The target is a DUF7674 domain-containing protein from Alphaproteobacteria, and the starting design is an 86-residue minibinder. A structure prediction model generates every structure and binding outcome described here, and none is measured.

Target sequence: MRSVVSVLEMYHGFRKQFPKLTRAADAKHLQIWGNVDYDTAYVWFESLAAAINDQMGDEKQRTDIASVFTYFQGQLRAGSHEVENCIEVSFIENLFWEVKPSFATSVWSQLPKSMQRLYLNFHGRPPTQE

Starting binder: MRERFQRALRILAALIDEMVEDPENRDEKAEAAKADIARKLSAYAAAGLADDELADRLEDLKDEFLEVVPDPAVERLFDAVIERLR

Predicted complex (target, then binder):
């Protein structure tokens, strides 16, 4: 069974609900992947993490991050194993990368416990230290 | 930028590792080949290779992958990263 459809549904749903953040993620995506289309939906969520990471230090461009995390909670509950894997490997593992701990603290506190656990399973420590 | 390429390669490896062969007749050799390619890709991502050498290795992995799974979407992902390295 191909599960690209479930990740593709998450991708299209996110783009519809968060158009401004999607535009920022698309810009990040072009830097590495060269195009933005449904064929790149799985890897796109790293580009989303990169865009969110940039915004953590820029008060003028901050997104309603709690709504984003609520969206992913819903996807984790309703999604396939592929959706869970995508959120874990493509998004969560890349969140907070190169973000100063002081900027990371507010966003980390808004991250649901289930997603904090995924982050800690991979990184071994929260982004709020050091 | 270089570390973001490394993360991109890890994600591509994860995508390849999660790909399931179409359901008619599972080909164990094809499944093993996909897993081996994903493992090599992850290893190259971690190895600190020079951009030119990494690009050459990725060309080889792309060709190996397409022999097993002729997937145009994954081909484009390989090509996108290779283009940025050269």
């Amino acid at each position: 069974m191909r599960s690209v459809v479930s990740v593709l549904e998450m991708y299209h749903g996110f783009r519809k609900q968060f158009p401004k953040l999607t535009r920022a993620a698309d810009a990040k995506h072009l830097q590495i992947w060269g195009n933005v289309d449904y064929d790149t939906a799985y890897v796109w969520f790293e580009s989303l993490a990169a865009a969110i990471n940039d915004q953590m230090g820029d008060e003028k461009q901050r997104t309603d991050i709690a709504s984003v995390f609520t969206y992913f909670q819903g996807q984790l509950r309703a999604g396939s194993h592929e959706v869970e894997n995508c959120i874990e490997v493509s998004f969560i593992e890349n969140l907070f990368w190169e973000v100063k701990p002081s900027f990371a603290t507010s966003v980390w506190s808004q991250l649901p416990k289930s997603m904090q656990r995924l982050y800690l399973n991979f990184h071994g420590r929260p982004p709020t230290q050091e | 930028m270089r570390e973001r390429f490394q993360r991109a390669l890890r994600i591509l490896a994860a995508l390849i590792d999660e790909m399931v062969e179409d359901p008619e007749n599972r080909d164990e050799k094809a499944e093993a080949a996909k897993a081996d390619i994903a493992r090599k890709l992850s290893a190259y991502a971690a190895a600190g290779l020079a951009d030119d050498e990494l690009a050459d290795r990725l060309e080889d992995l792309k060709d190996e992958f397409l022999e097993v799974v002729p997937d145009p979407a994954v081909e484009r992902l390989f090509d996108a990263v290779i283009e940025r390295l050269r």

The binder rests on the target through its first and fourth helices. Along helix 1, its Phe5, Ala8, Ile11 and Leu15 meet a largely nonpolar target surface that includes Ile32, Trp33, Tyr42 and Val43, while its Arg4, Arg7 and Arg10 make polar contacts. Helix 4 helps cover the target's Trp33, with the binder's Arg76 and Arg84 at either end of that patch. Each mutant is built from, and compared with, the incumbent, the best design so far. A replacement carries forward only when its mutant becomes the incumbent.

After changing Arg76 to Pro, the binder shows a large loss in predicted affinity. Arg76, in helix 4, lies against the target's Asp39 and forms a salt bridge with it, whereas the mutant has no reliable placement on the target. Proline removes the charge and cannot donate a helical backbone hydrogen bond, so both the ion pair and the helix may suffer.

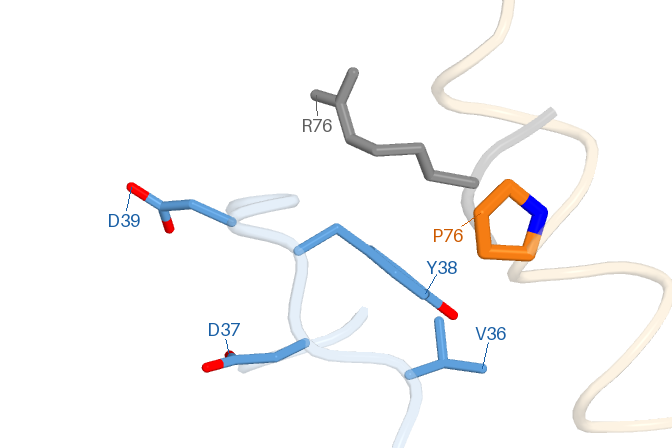
Arg76 to Pro near the target's Asp37 and Asp39, with the old side chain gray, the new one orange and target residues blue. Only one of the repeated predictions is pictured each time, with dashes for its possible hydrogen bonds; the text goes by what most predictions agree on, which may be fewer bonds.

With Asp22 to Trp, the modelled grip is far looser than before. Asp22 sits in a loop without lasting target contact, and the mutant's binding arrangement is uncertain. The contacts do not explain the loss, though a bulky aromatic might disturb a loop suited to a small polar residue.

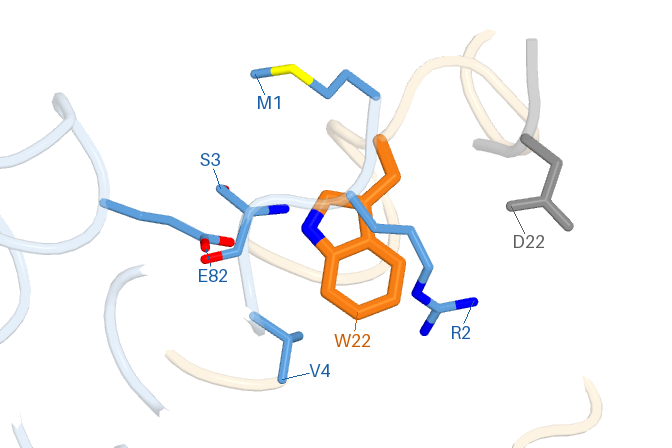
Asp22 to Trp, overlaid on the earlier pose, near the target's Arg2, Ser3 and Glu82.

The predicted effect of Phe5 to Ile is favorable for binding. Phe5, in helix 1, packs against the target's Ile32, which the smaller isoleucine only grazes. Meanwhile the binder's Arg84 gains packing with the target's Gln31, and its Arg76 loses packing with Asp39. Removing the ring may let neighboring residues settle better. This mutant becomes the incumbent.

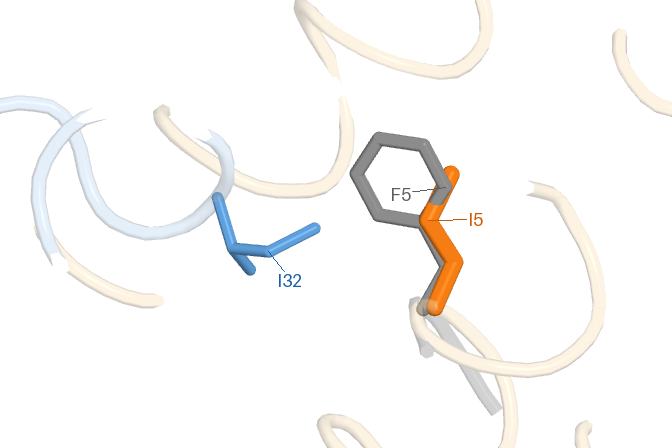
Phe5 to Ile beside the target's Ile32.

For Arg4 to Glu, the bottom line is poorer predicted binding. From helix 1, Arg4 hydrogen-bonds to the target's Gln31 and Lys28 backbone and forms a salt bridge with Glu46. Glutamate keeps only a faint touch on Ile32. The binder's Arg7 takes over the bridge to Glu46 but gives up its hydrogen bond to the target's Asn94, and this apparently does not compensate.

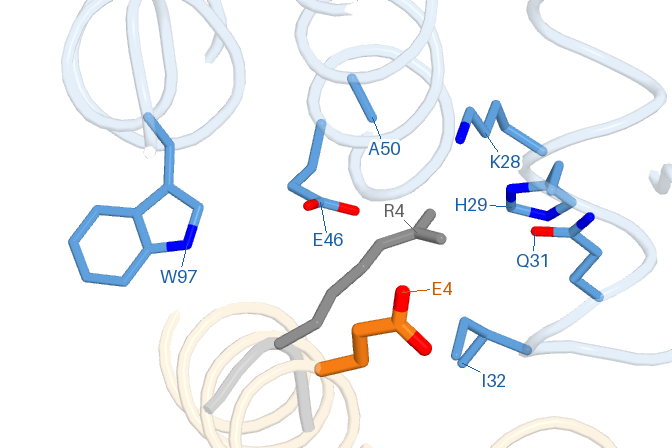
Arg4 to Glu among the target's Lys28, Gln31, Ile32 and Glu46.

With Arg84 to Glu, computed binding comes out much weaker than the incumbent's. Arg84, in helix 4, donates hydrogen bonds to the backbone of the target's Leu30 and Gln31. Glutamate cannot serve as a donor to those carbonyls and makes no stable contact. The binder's Arg4 also loses its hydrogen bonds in this region, suggesting that the arginines support one another.

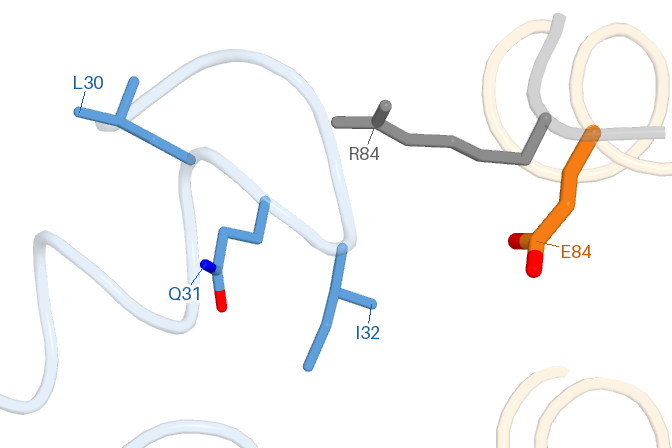
Arg84 to Glu near the target's Leu30, Gln31 and Ile32.

Computationally, the mutant carrying Ala14 to Ser binds comparably to the incumbent. Serine keeps this helix 1 position's packing against the target's Val89 and adds hydrogen bonds to Tyr42 and Asn85. Those bonds may only repay the cost of taking the hydroxyl out of water. Ala14 stays.

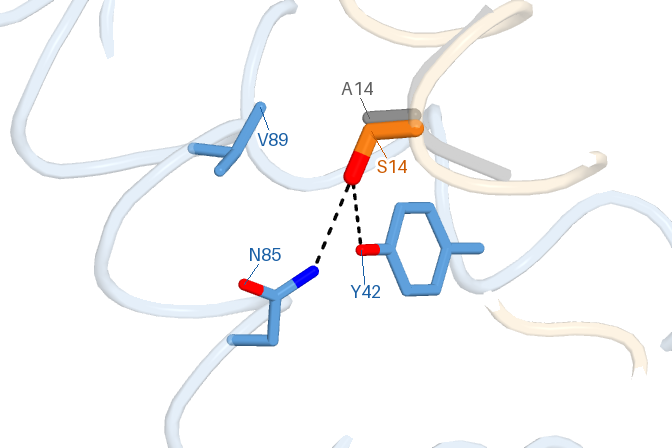
Ala14 to Ser with the target's Tyr42, Asn85 and Val89.

After changing Ile11 to Thr, the binder shows a gain in predicted affinity. Threonine preserves isoleucine's packing against the target's Tyr42, Val43, Glu46 and Ser90 and adds a hydrogen bond to Asn94, which the binder's Arg7 relinquishes. The binder's Arg4 also shifts, trading its hydrogen bond with the target's Gln31 for one with Ser47 and packing against Glu46 and Ala50. A small branched side chain with a hydroxyl seems to suit this partly polar site in the middle of the interface. This mutant is the new incumbent.

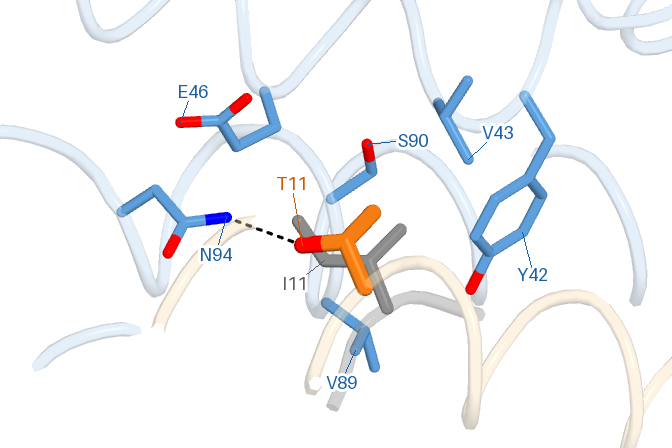
Ile11 to Thr among the target's Tyr42, Val43, Glu46, Ser90 and Asn94.

Changing Ala8 to Tyr leaves the modelled grip much looser. Ala8, in helix 1, rests on the target's Trp33, and tyrosine reaches Ile32 and Glu46 as well. However, the binder's Arg4 loses its hold on the target's Lys28 and pairs with Glu98. The ring probably crowds a close-fitting spot, gaining contacts at a neighbor's expense.

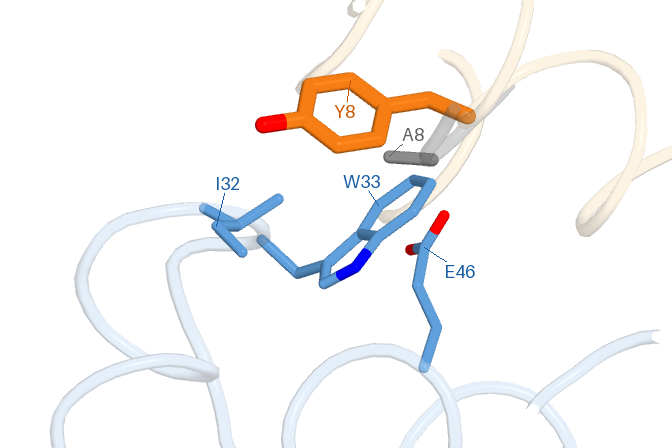
Ala8 to Tyr against the target's Ile32, Trp33 and Glu46.

On the Thr11 background, the predicted effect of Arg4 to Glu is unfavorable. Here arginine bonds to the target's Lys28 backbone, Glu46 and Ser47, while glutamate merely brushes Ile32. Both backgrounds suggest that this site wants a long, positive hydrogen-bond donor.

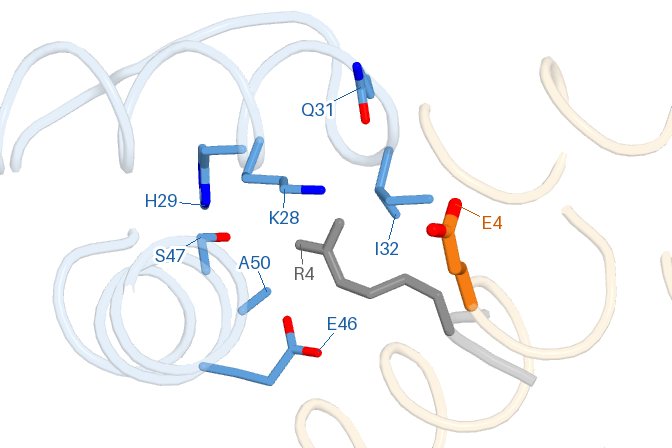
Arg4 to Glu near the target's Lys28, Ile32, Glu46 and Ser47.

For Ile5 to Leu together with Arg10 to Gln, the upshot is improved predicted binding. Leucine restores packing against the target's Ile32. Glutamine, further along helix 1, gives up arginine's salt bridge to the target's Glu93 and its packing on Phe122. Elsewhere, the binder's Arg7 regains its hydrogen bond to the target's Asn94, and its Ala8 now meets Ile32. Neither replacement is tested alone, so the credit cannot be divided, but the pair succeeds without that salt bridge. Both pass into the new incumbent.

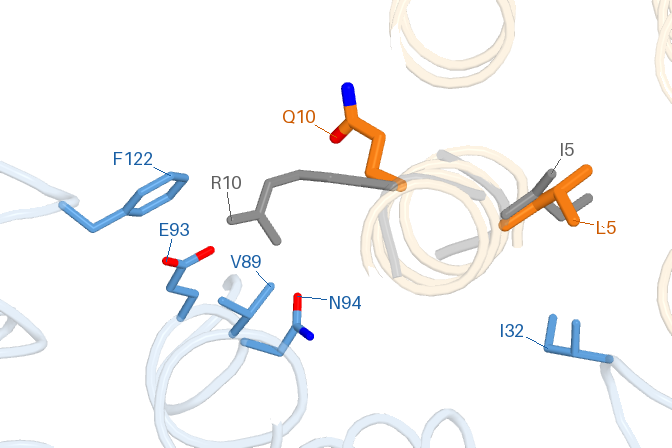
Ile5 to Leu and Arg10 to Gln, with the target's Ile32, Glu93 and Phe122.

With Arg7 to Glu, computed binding comes out far weaker. Arg7, in helix 1, hydrogen-bonds to the target's Asn94 and lies against Trp97, and the mutant finds no dependable pose. Reversing the charge near the target's acidic Glu46 and Glu93 plausibly adds repulsion to the loss of those contacts.

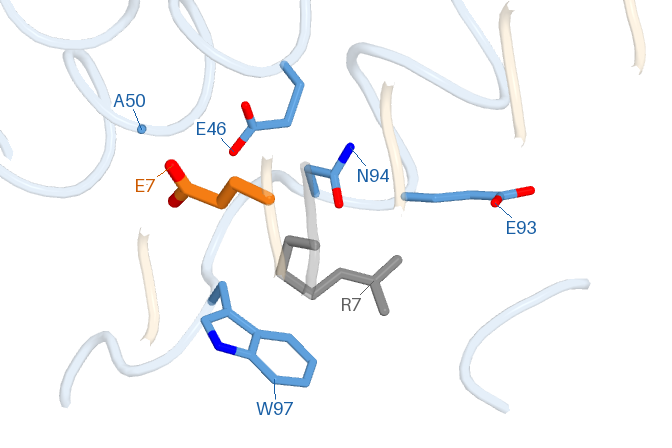
Arg7 to Glu, overlaid on the earlier pose, near the target's Glu46, Glu93, Asn94 and Trp97.

In the model, the mutant carrying Ala73 to Leu binds less well than the incumbent. Both side chains touch the target's Asp39, but the binder's Leu77 loses contact with the target's Thr40, and its Arg84 loses the bond to the Leu30 backbone. The added bulk may nudge helix 4 out of place.

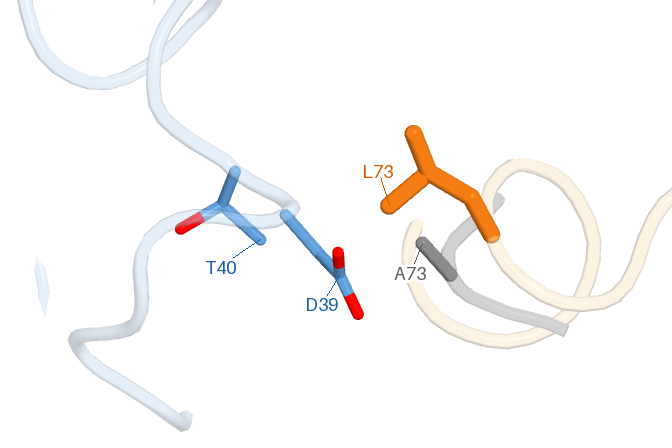
Ala73 to Leu beside the target's Asp39 and Thr40.

After changing Met1 to Gln, predicted affinity is on a par with the incumbent's. The terminal methionine touches the target's Gln31, and glutamine has no persistent partner. The binder's Arg84 also loses its bond to the target's Leu30, so that loss alone need not be costly. The chain end seems to contribute little, and Met1 stays.

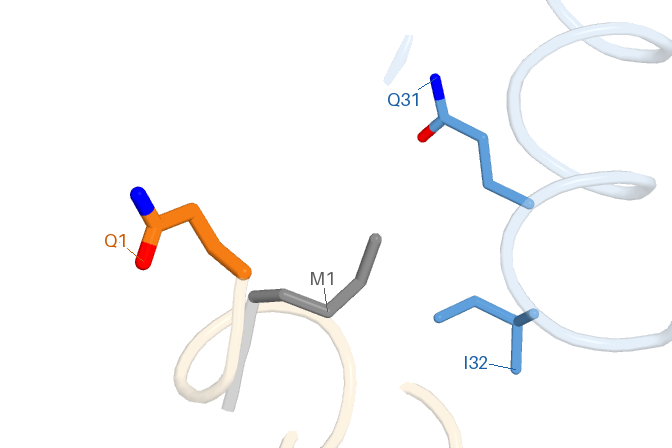
Met1 to Gln near the target's Gln31 and Ile32.

With Ala14 to Met, the modelled grip is far looser. Alanine only skims the target's Tyr42 and Val89, yet the methionine mutant cannot be placed with confidence. Given that serine is tolerated, the likely limit is size: a light contact does not guarantee room for a long side chain.

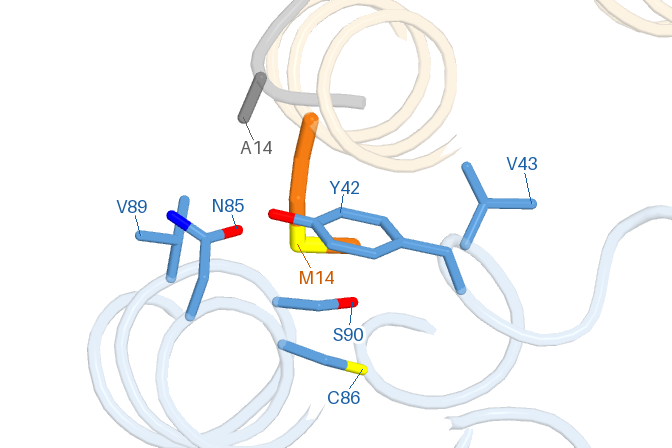
Ala14 to Met, overlaid on the earlier pose, near the target's Tyr42, Asn85 and Val89.

The predicted effect of Leu15 to Val is unfavorable. Valine, like leucine, packs from helix 1 against the target's Tyr42, but the binder's Thr11 loses its own contact with that ring. Branching next to the backbone may alter how the helix sits against it.

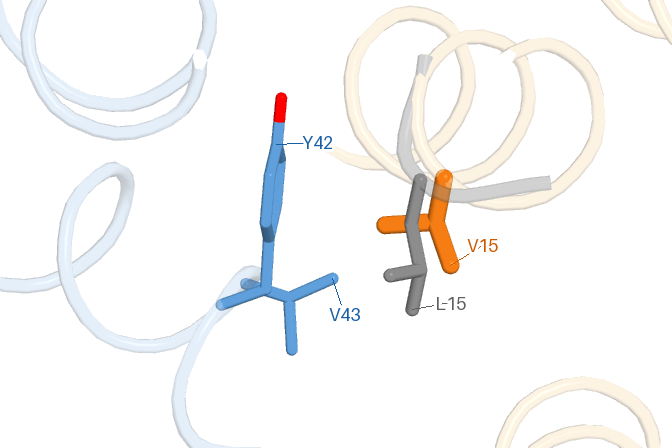
Leu15 to Val with the target's Tyr42 and Val43.

For Leu15 to Ile, the result is much poorer predicted binding. Contact with the target's Tyr42 persists, but the binder's Thr11 again loses it, and its Arg4 and Ala8 lose packing with the target's Glu46 and Ile32, respectively. Isoleucine matches leucine in size and shares valine's beta branch, which points to shape as the problem.

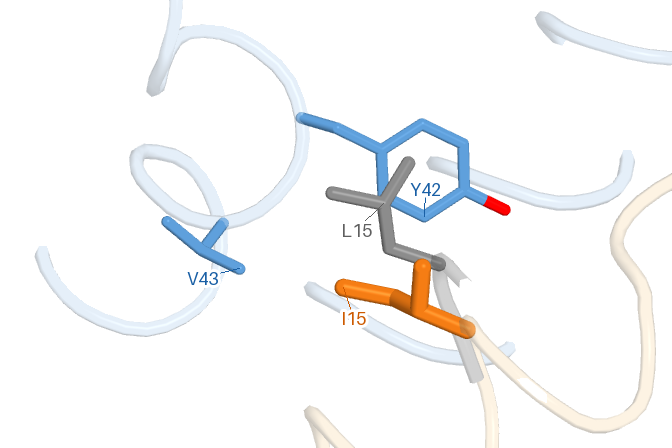
Leu15 to Ile with the target's Tyr42 and Val43.

With Arg84 to Glu in the present incumbent, computed binding comes out far weaker. The hydrogen bond to the target's Leu30 backbone disappears and the whole binder shifts, its Arg4 and Thr11 losing packing with the target's Glu46 and Tyr42. Since the Gln1 mutant tolerates losing that bond, the negative charge probably does harm of its own.

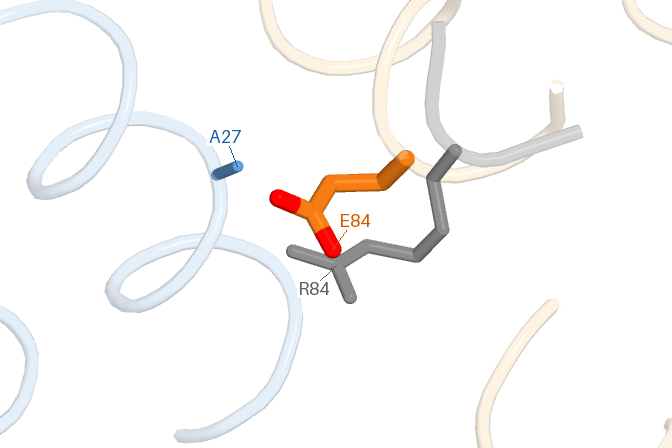
Arg84 to Glu near the target's Ala27, with the old binder overlaid on the new pose.

Computationally, the mutant carrying Glu3 to Gln binds far less well than the incumbent. Glu3, in helix 1, lies close to the target's Glu98, so neutralizing it might seem helpful, yet no trustworthy pose emerges. The contacts offer no explanation.

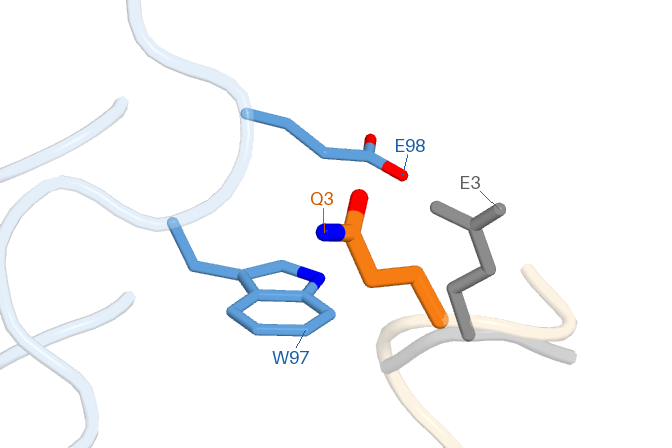
Glu3 to Gln, overlaid on the earlier pose, near the target's Trp97 and Glu98.

After changing Ala8 to Thr, the binder shows a large drop in predicted affinity. Threonine keeps the contact with the target's Trp33 and hydrogen-bonds to Glu46, but loses Ile32. The binder's Arg4 forfeits both its salt bridge to Glu46 and its hold on the target's Lys28. As with tyrosine, extra bulk here appears to displace Arg4.

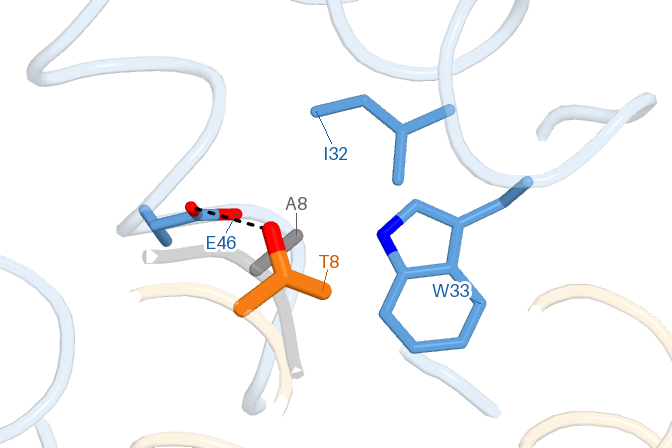
Ala8 to Thr among the target's Ile32, Trp33 and Glu46.

The best design overall carries Phe5 to Leu (by way of Ile), Arg10 to Gln and Ile11 to Thr. It is predicted to bind far better than the starting design, with a confidently modelled interface.

Final binder: MRERLQRALQTLAALIDEMVEDPENRDEKAEAAKADIARKLSAYAAAGLADDELADRLEDLKDEFLEVVPDPAVERLFDAVIERLR

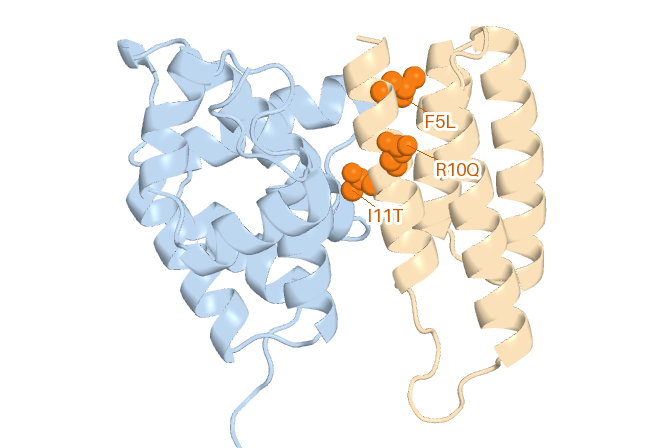
The final complex, with the target pale blue, the binder pale orange and the side chains that differ from the start as orange spheres.

Against this target, the predictions favor a close-fitting helix 1, with an aliphatic residue at binder position 5 beside the target's Ile32, threonine at 11 reaching Asn94, and leucine at 15 on Tyr42. Small side chains suit binder positions 8, 14 and 73: alanine at each, with serine tolerated at 14. The binder's Leu12, Leu77, Ala80 and Val81 cover the target's Trp33, though they go untested.

Around that core, the predictions favor keeping the binder's arginines: Arg4 for the target's Glu46, Ser47 and Lys28 backbone, Arg7 for Asn94 and Trp97, Arg76 for Asp37 and Asp39, and Arg84 for the Leu30 backbone. The binder's Arg10 can go, at least alongside Leu5, while its Glu3 and Asp22 are best left alone for reasons that remain unclear. The predictions disfavor glutamate at binder positions 4, 7 and 84, proline at 76, beta branching at 15, and added bulk at the small positions, even when it brings new contacts.